The target is a Roadblock/LAMTOR2 domain-containing protein from Micromonosporaceae.

Target sequence: MIDNRGAAVEPLPRRERSARFDGPPASAHRESLAGPDTDHAVRTQLAGLRHALPGVRGCVVAGVDGLLISHDLTGDPEPHDLAALAATTFGLGRQAGLALRHGPFRESTVHSHRGYFAVYAVSETVLLAVLGDDGLNVARLHLEARPLANRLADLLHVRTA

Starting binder, a minibinder of 82 residues: SEKEAFAEAQELFEEEVERLKEEFPGSRVILIDALPVAPNYFVFPTYLPEPNIIGVIRLLKDPDTGEFTLGLTLVDLDKLAQ

Modelled complex:
Amino acid sequence: MIDNRGAAVEPLPRRERSARFDGPPASAHRESLAGPDTDHAVRTQLAGLRHALPGVRGCVVAGVDGLLISHDLTGDPEPHDLAALAATTFGLGRQAGLALRHGPFRESTVHSHRGYFAVYAVSETVLLAVLGDDGLNVARLHLEARPLANRLADLLHVRTA
Amino acid sequence: SEKEAFAEAQELFEEEVERLKEEFPGSRVILIDALPVAPNYFVFPTYLPEPNIIGVIRLLKDPDTGEFTLGLTLVDLDKLAQ
Repeated sequence: MIDNRGAAVEPLPRRERSARFDGPPASAHRESLAGPDTDHAVRTQLAGLRHALPGVRGCVVAGVDGLLISHDLTGDPEPHDLAALAATTFGLGRQAGLALRHGPFRESTVHSHRGYFAVYAVSETVLLAVLGDDGLNVARLHLEARPLANRLADLLHVRTA
Repeated sequence: SEKEAFAEAQELFEEEVERLKEEFPGSRVILIDALPVAPNYFVFPTYLPEPNIIGVIRLLKDPDTGEFTLGLTLVDLDKLAQ
């Protein structure tokens, strides 16, 4: 039997571990979410994508470390779990780009029979992940998601100069 | 240096992989990425195909004491499909 709902944690000597560990803040980008005004602005931007583009179920903003920053999801899937999946998708895409010498990760879209899961770089440390159903127009998603990612980078103060 | 901290983090990651194999007997642990997020902060997303679980291992080194803190997120991918 597996107790594996993202809750199982086994401590090792000289380290701290919990189920759904919220990692220590990387001070620069985590500070942008210190107040409710920034979180509200981010959530408003995320909801805007869902309202503008039929087929978007919702989205999350997460660190490349898999920790949730903000979301526009109701019900399934759990936003913290989707954040971790997004970071894993980013990691594989990053490795593919490095192996093929294509440079830094920009975006990855998983098109399945009944849906889409798309991950966009917001910055070197922050991701936008979009969950869509089978009616989603991927070309429109890319057109809408890139300006959204730029606005998120500004709101979260994570744009690199 | 970041290179030294990353090497230390990789050793601790390997220890955590062994702990995951104990928690999920018979499982493989597939490393997806080894990512230096910041000078003392390293992230290792993994996949365990047999239980169908994502495991994101995060390692943060205190620059003053040299001690690491480990974070772990486990996601049961079977549960995402509700």

The structures here were modelled, and each outcome rests on computed predictions about the interface, not on measured binding.

## Mutant 1: Glu23 to Gln

The starting binder was the first current lead. Its Glu23, on helix 1, formed a salt bridge with the target's Arg17. The mutation kept a similar size and shape but removed the negative charge.

The mutant was predicted to bind about as well as the lead, which stayed in place. Gln23 had no lasting contact with the target, and the binder's Asp33 no longer packed against the target's Arg94. A neutral side chain cannot form a salt bridge, so that charge pair probably added little to the prediction.

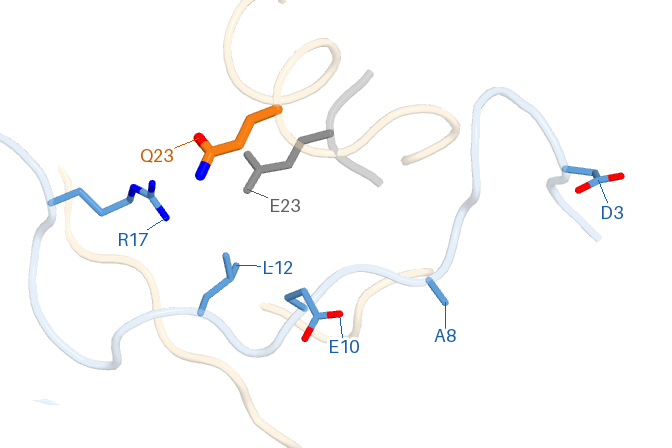
Glu23 to Gln, with the old side chain gray, the new one orange and target residues, including Arg17 and Leu12, blue. In every panel, a dashed line is a polar contact in that particular model; only those that persist from model to model count as bonds in the text.

## Mutant 2: Glu23 to His

The same glutamate, still paired with the target's Arg17 in the lead, was replaced by histidine, which has a ring and is at most partly charged at neutral pH.

By the model, this mutant was neither more nor less likely to bind, and the lead was kept. His23 rested against the target's Leu12 instead, while the binder's Leu60 lost its contact with the target's Pro24. The new contact may simply have offset what was lost.

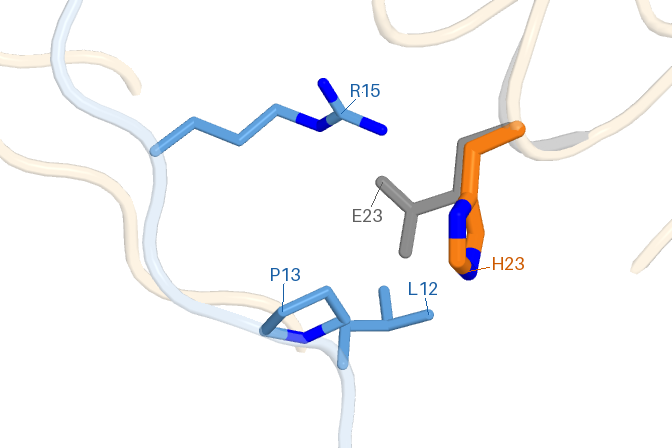
Glu23 to His, shown with the target's Leu12, Pro13 and Arg15.

## Mutant 3: Thr69 to Ser

Thr69, on strand 4, packed against the target's Phe21. Serine keeps the hydroxyl group but lacks threonine's methyl group.

The mutant was predicted to bind better and became the current lead. Ser69 also touched Phe21, and the pose shifted. The binder's Arg19 now sat near the target's Arg17, a pairing of like charges that would not be expected to help. The contacts therefore don't explain the gain; the smaller side chain may have allowed a better fit.

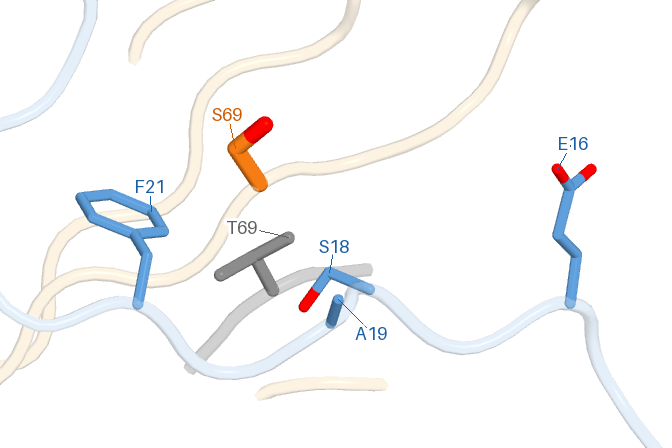
Thr69 to Ser, shown with the target's Phe21, Ala19, Ser18 and Glu16.

## Mutant 4: Phe68 to Leu

Next to Ser69, Phe68 had no lasting contact with the target. The mutation replaced its aromatic ring with a smaller, still greasy side chain.

This mutant was less likely to bind, by the model, so the lead carrying Ser69 remained. Leu68 did not touch the target either. Elsewhere, the binder's Glu16 gained a salt bridge with the target's Arg15, but Gln82 lost a backbone hydrogen bond to the target's Asp76. The effect was probably indirect, perhaps through the loss of aromatic bulk within the binder.

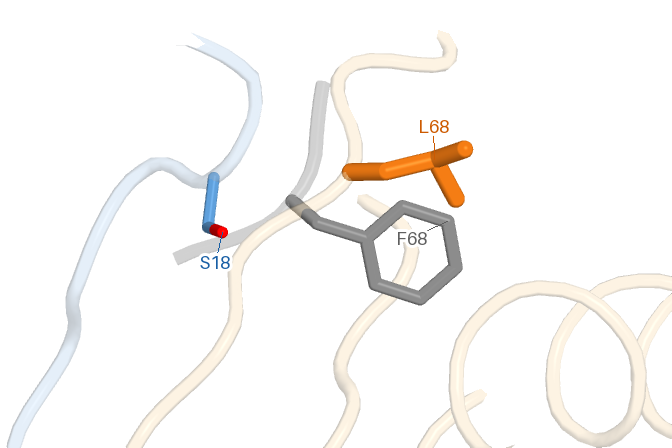
Phe68 to Leu, shown with the target's Ser18.

## Mutant 5: Arg58 to Thr

On strand 3, Arg58 packed against the target's Asp65 and Leu67. Threonine is much shorter and carries no charge.

The mutant was predicted to bind worse, and the lead did not change. Thr58 made only slight contact with the target's Pro24, Pro25 and Asp65. The likely reason is the loss of both reach and a positive charge beside the acidic Asp65.

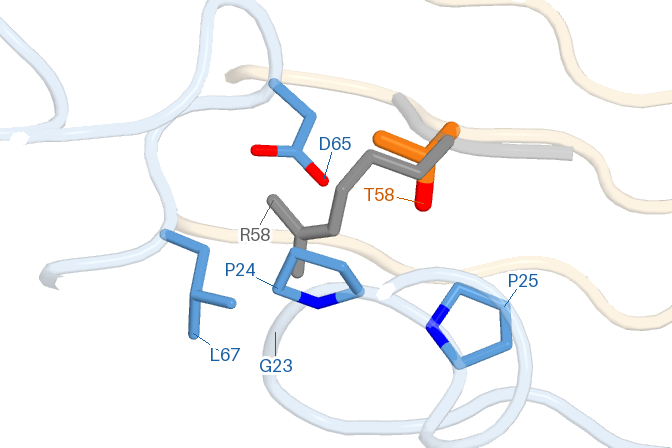
Arg58 to Thr, shown with the target's Asp65, Leu67, Pro24, Pro25 and Gly23.

## Mutant 6: Val56 to Arg

Val56, also on strand 3, lightly touched the target's Asp65, Ala84 and Thr88. The mutation put a long, positively charged side chain in place of a compact, greasy one.

By the model, the mutant was much less likely to bind, and the lead held. This came despite new contacts: Arg56 packed against Asp65, Gly66 and Ala84, and its side chain hydrogen-bonded to the backbone of Asp65. Meanwhile, the binder's Arg58 lost its packing on Asp65, and Pro45 lost its contact with Thr88. The large side chain probably displaced neighbors that already fitted well.

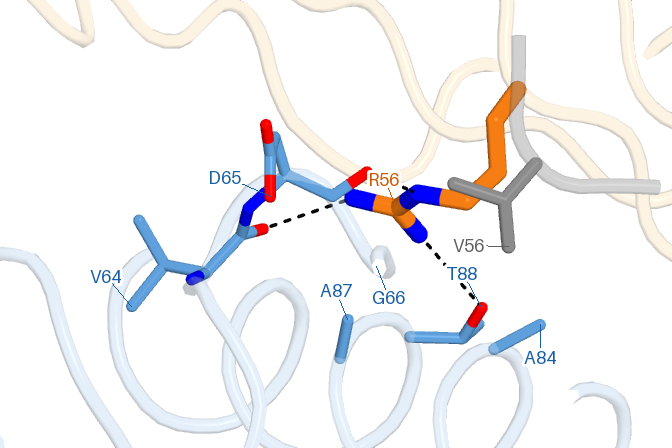
Val56 to Arg, shown with the target's Asp65, Gly66, Ala84, Thr88, Val64 and Ala87.

## Mutant 7: Arg58 to Gly

This mutation returned to Arg58, which packed on the target's Asp65 and Leu67, and removed its side chain altogether.

The mutant was predicted to bind far worse, leaving the lead unchanged. Gly58 had no lasting contact with the target. With no side chain, it could supply neither the packing nor the charge of arginine, which fits the weaker prediction for threonine here too.

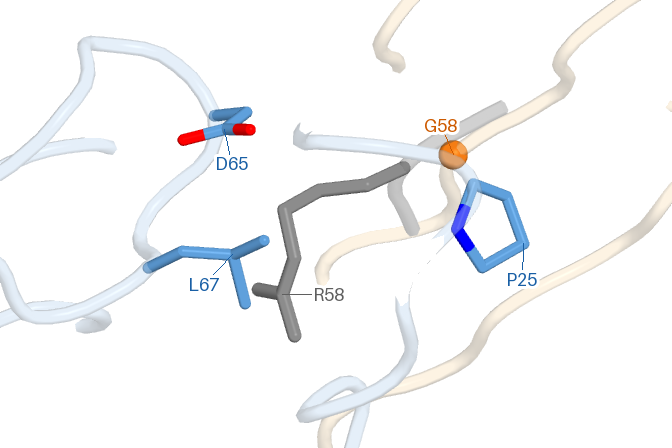
Arg58 to Gly, shown with the target's Asp65, Leu67 and Pro25.

## Mutant 8: Leu80 to His

Near the end of the binder, in a loop, Leu80 packed against the target's Pro77 and Asp81. Histidine is more polar.

The model made this mutant much less likely to bind, and the lead was retained. His80 kept no steady contact with the target. The binder's Lys79 gained a salt bridge with Asp81, but Gln82 lost its backbone hydrogen bond to the target's Asp76. The greasy packing of leucine was probably worth more than the new charge pair.

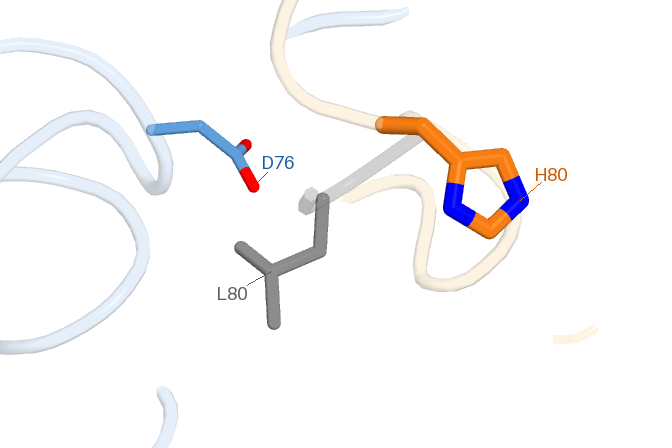
Leu80 to His, shown with the target's Asp76.

## Mutant 9: Val75 to Ala

Val75, on strand 4, packed against the target's Asp81. Alanine is also nonpolar, but smaller.

This mutant was predicted to bind far worse and was not carried forward. Ala75 touched Asp81 as well, so the direct contact doesn't explain the size of the drop. Around it, the binder's Ile54 exchanged its contact with the target's Leu85 for one with Ala84, and Gln82 lost its backbone hydrogen bond to Asp76. The lost bulk may have left the area poorly filled.

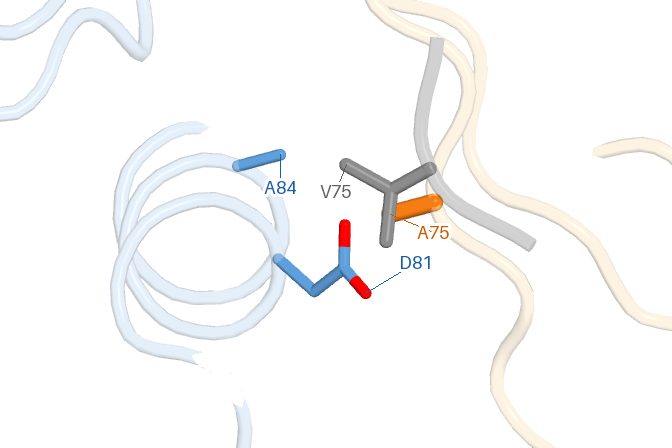
Val75 to Ala, shown with the target's Asp81 and Ala84.

## Mutant 10: Ala38 to Arg

Ala38, at strand 1, had no steady contact with the target. The mutation added length and a positive charge.

The mutant was less likely to bind, by the model, and the lead stayed as it was. Arg38 only grazed the target's His29, while the binder's Val56 gained packing on Ala84. Such a slight contact probably could not make up for placing a bulky, charged group there.

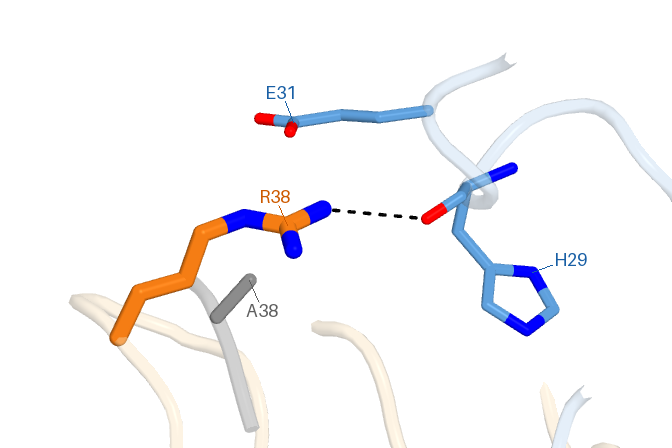
Ala38 to Arg, shown with the target's His29 and Glu31.

## Mutant 11: Phe68 to Trp

Phe68, which had no lasting contact with the target, was changed again, this time to a larger aromatic residue.

The mutant was predicted to bind better and became the current lead, carrying both Trp68 and Ser69. Trp68 itself made no steady contact with the target, but the binder's Leu35 now packed against the target's Phe90. Any benefit from Trp68 was therefore probably indirect, with its aromatic bulk perhaps supporting the binder's own structure.

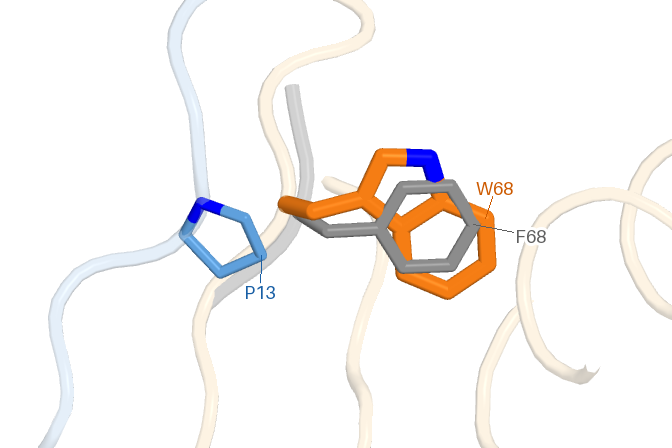
Phe68 to Trp, shown with the target's Pro13.

## Mutant 12: Glu15 to Gln

Glu15, on helix 1, had no steady contact with the target. Glutamine is close in size but neutral.

The prediction was essentially level with that for the lead, which was kept. Gln15 made no lasting contact either, though the pose shifted. A charge that touches nothing on the target may have little to contribute.

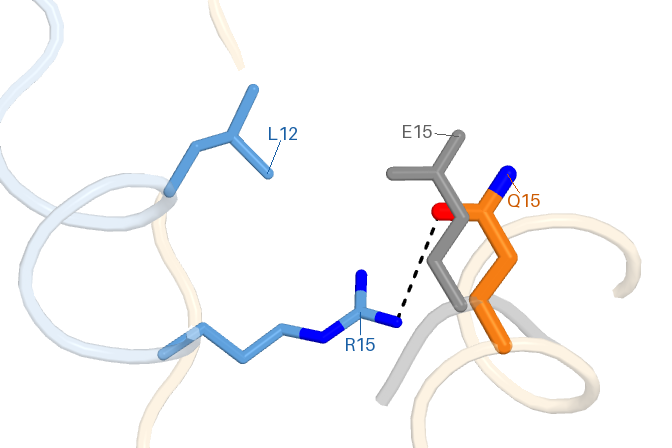
Glu15 to Gln, shown with the target's Leu12 and Arg15.

## Mutant 13: Leu72 to Pro

Leu72, on strand 4, lightly touched the target's Arg15, Glu16 and Arg17. Proline has a rigid ring and lacks the backbone NH group that strands commonly use for hydrogen bonding.

This mutant was predicted to bind worse, so the lead remained. Pro72 packed on the target's Arg20, and the binder's Tyr41, Val56 and Leu60 each gained a contact, but Leu35 lost its packing on Phe90. Proline may have disturbed the strand.

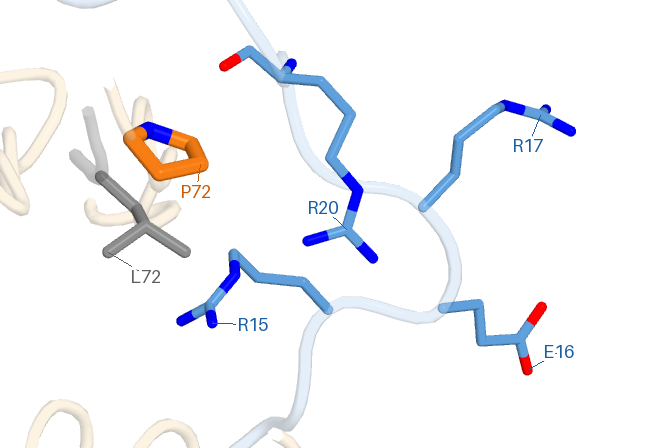
Leu72 to Pro, shown with the target's Arg15, Glu16, Arg17 and Arg20.

## Mutant 14: Glu15 to Ala

Glu15, again without a steady target contact, lost most of its side chain as well as its charge.

The model saw no real difference in binding, and the lead went unchanged. Ala15 did not touch the target. The side chain of the binder's Arg58 lost its hydrogen bond to the backbone of Asp65, but that did not visibly alter the outcome. Neither the charge nor the length of residue 15 seems important here.

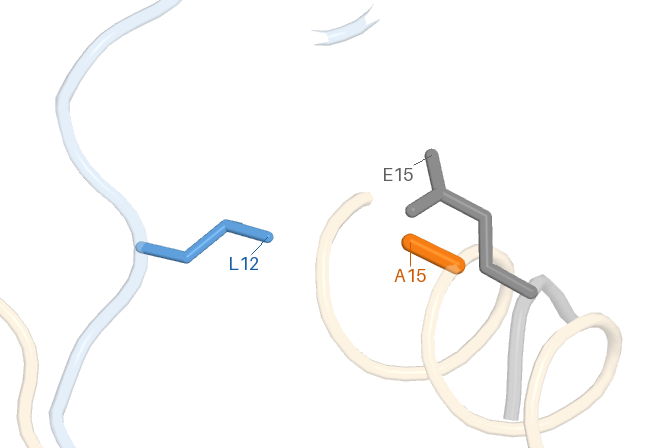
Glu15 to Ala, shown with the target's Leu12.

## Mutant 15: Leu70 to Phe

On strand 4, Leu70 had no steady contact with the target. Phenylalanine is larger and aromatic.

The mutant was predicted to bind about equally well, and the lead was not replaced. Phe70 did reach the target, packing on Arg15 and Glu16. These two charged residues may offer a greasy ring little net benefit.

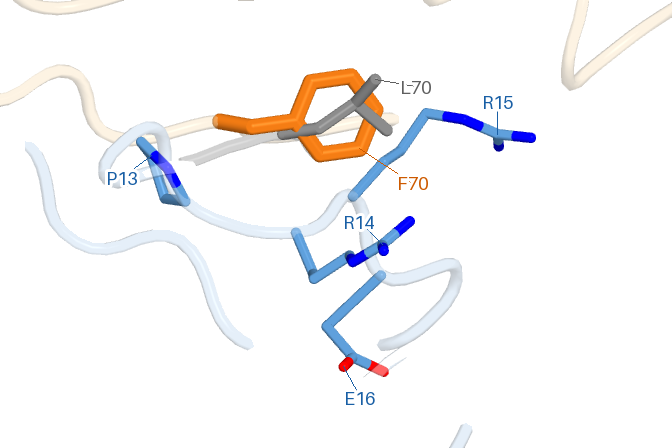
Leu70 to Phe, shown with the target's Arg15, Glu16, Arg14 and Pro13.

## Mutant 16: Glu23 to Met

Glu23, in its salt bridge with the target's Arg17, was replaced by a long, flexible, uncharged side chain.

Predicted binding was again much the same, and the lead stayed. Met23 packed against the target's Pro13, while Arg58 lost its side-chain hydrogen bond to the backbone of Asp65. As with glutamine and histidine, losing the charge pair had no clear cost.

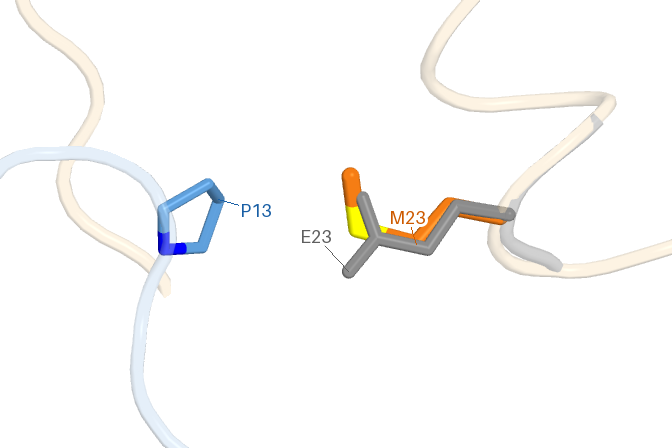
Glu23 to Met, shown with the target's Pro13.

## Mutant 17: Arg19 to Glu

Arg19, on helix 1, had no steady contact with the target in the lead. The mutation reversed its charge.

The mutant was neither more nor less likely to bind, by the model, and did not displace the lead. Glu19 formed salt bridges with the target's Arg14 and Arg15, and its backbone hydrogen-bonded to Arg14. Opposite charges attract, but the cost of stripping water from them may have canceled the gain.

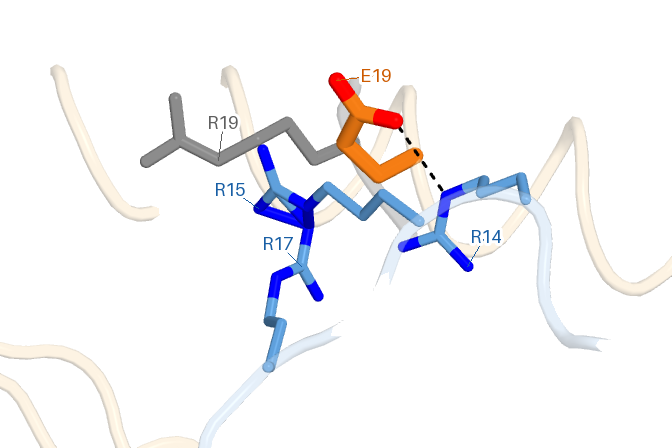
Arg19 to Glu, shown with the target's Arg14, Arg15 and Arg17.

## What this target wants from a binder

The best design overall was the last lead, with Phe68 to Trp and Thr69 to Ser. It was predicted to bind far better than the starting binder.

Final binder: SEKEAFAEAQELFEEEVERLKEEFPGSRVILIDALPVAPNYFVFPTYLPEPNIIGVIRLLKDPDTGEWSLGLTLVDLDKLAQ

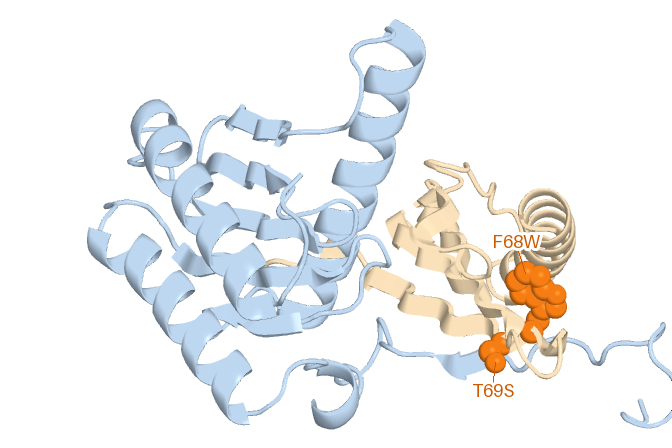
The whole final complex, with the target pale blue, the binder pale orange and the side chains changed from the start, Trp68 and Ser69, as orange spheres.

The predictions favor a compact, greasy surface on the binder facing the target's helices. Val56, Val75 and Leu80 carry much of it: a large charged residue at 56, a smaller one at 75 and a polar one at 80 were each strongly disfavored. Ile32, Leu35 and Ile54 also pack there in the final model, but were never mutated.

Beside the target's Asp65, position 58 favors a long, positively charged side chain; threonine was worse and glycine far worse. Asp33 pairs with the target's Arg94 in the final model and seems worth keeping, though it too was untested.

Support away from direct contact also matters. Position 68 favors a large aromatic residue, with tryptophan ahead of phenylalanine and leucine behind. Serine was preferred to threonine at 69, for reasons the contacts leave unclear. The predictions advise against proline at 72 and arginine at 38.

Helix 1 looks more forgiving. Changes at 15, 19 and 23 made little difference, even when they removed or created salt bridges with the target's arginines. New contacts alone are thus a poor guide: here, the predictions favor preserving a well-packed center over adding charge pairs at the helix.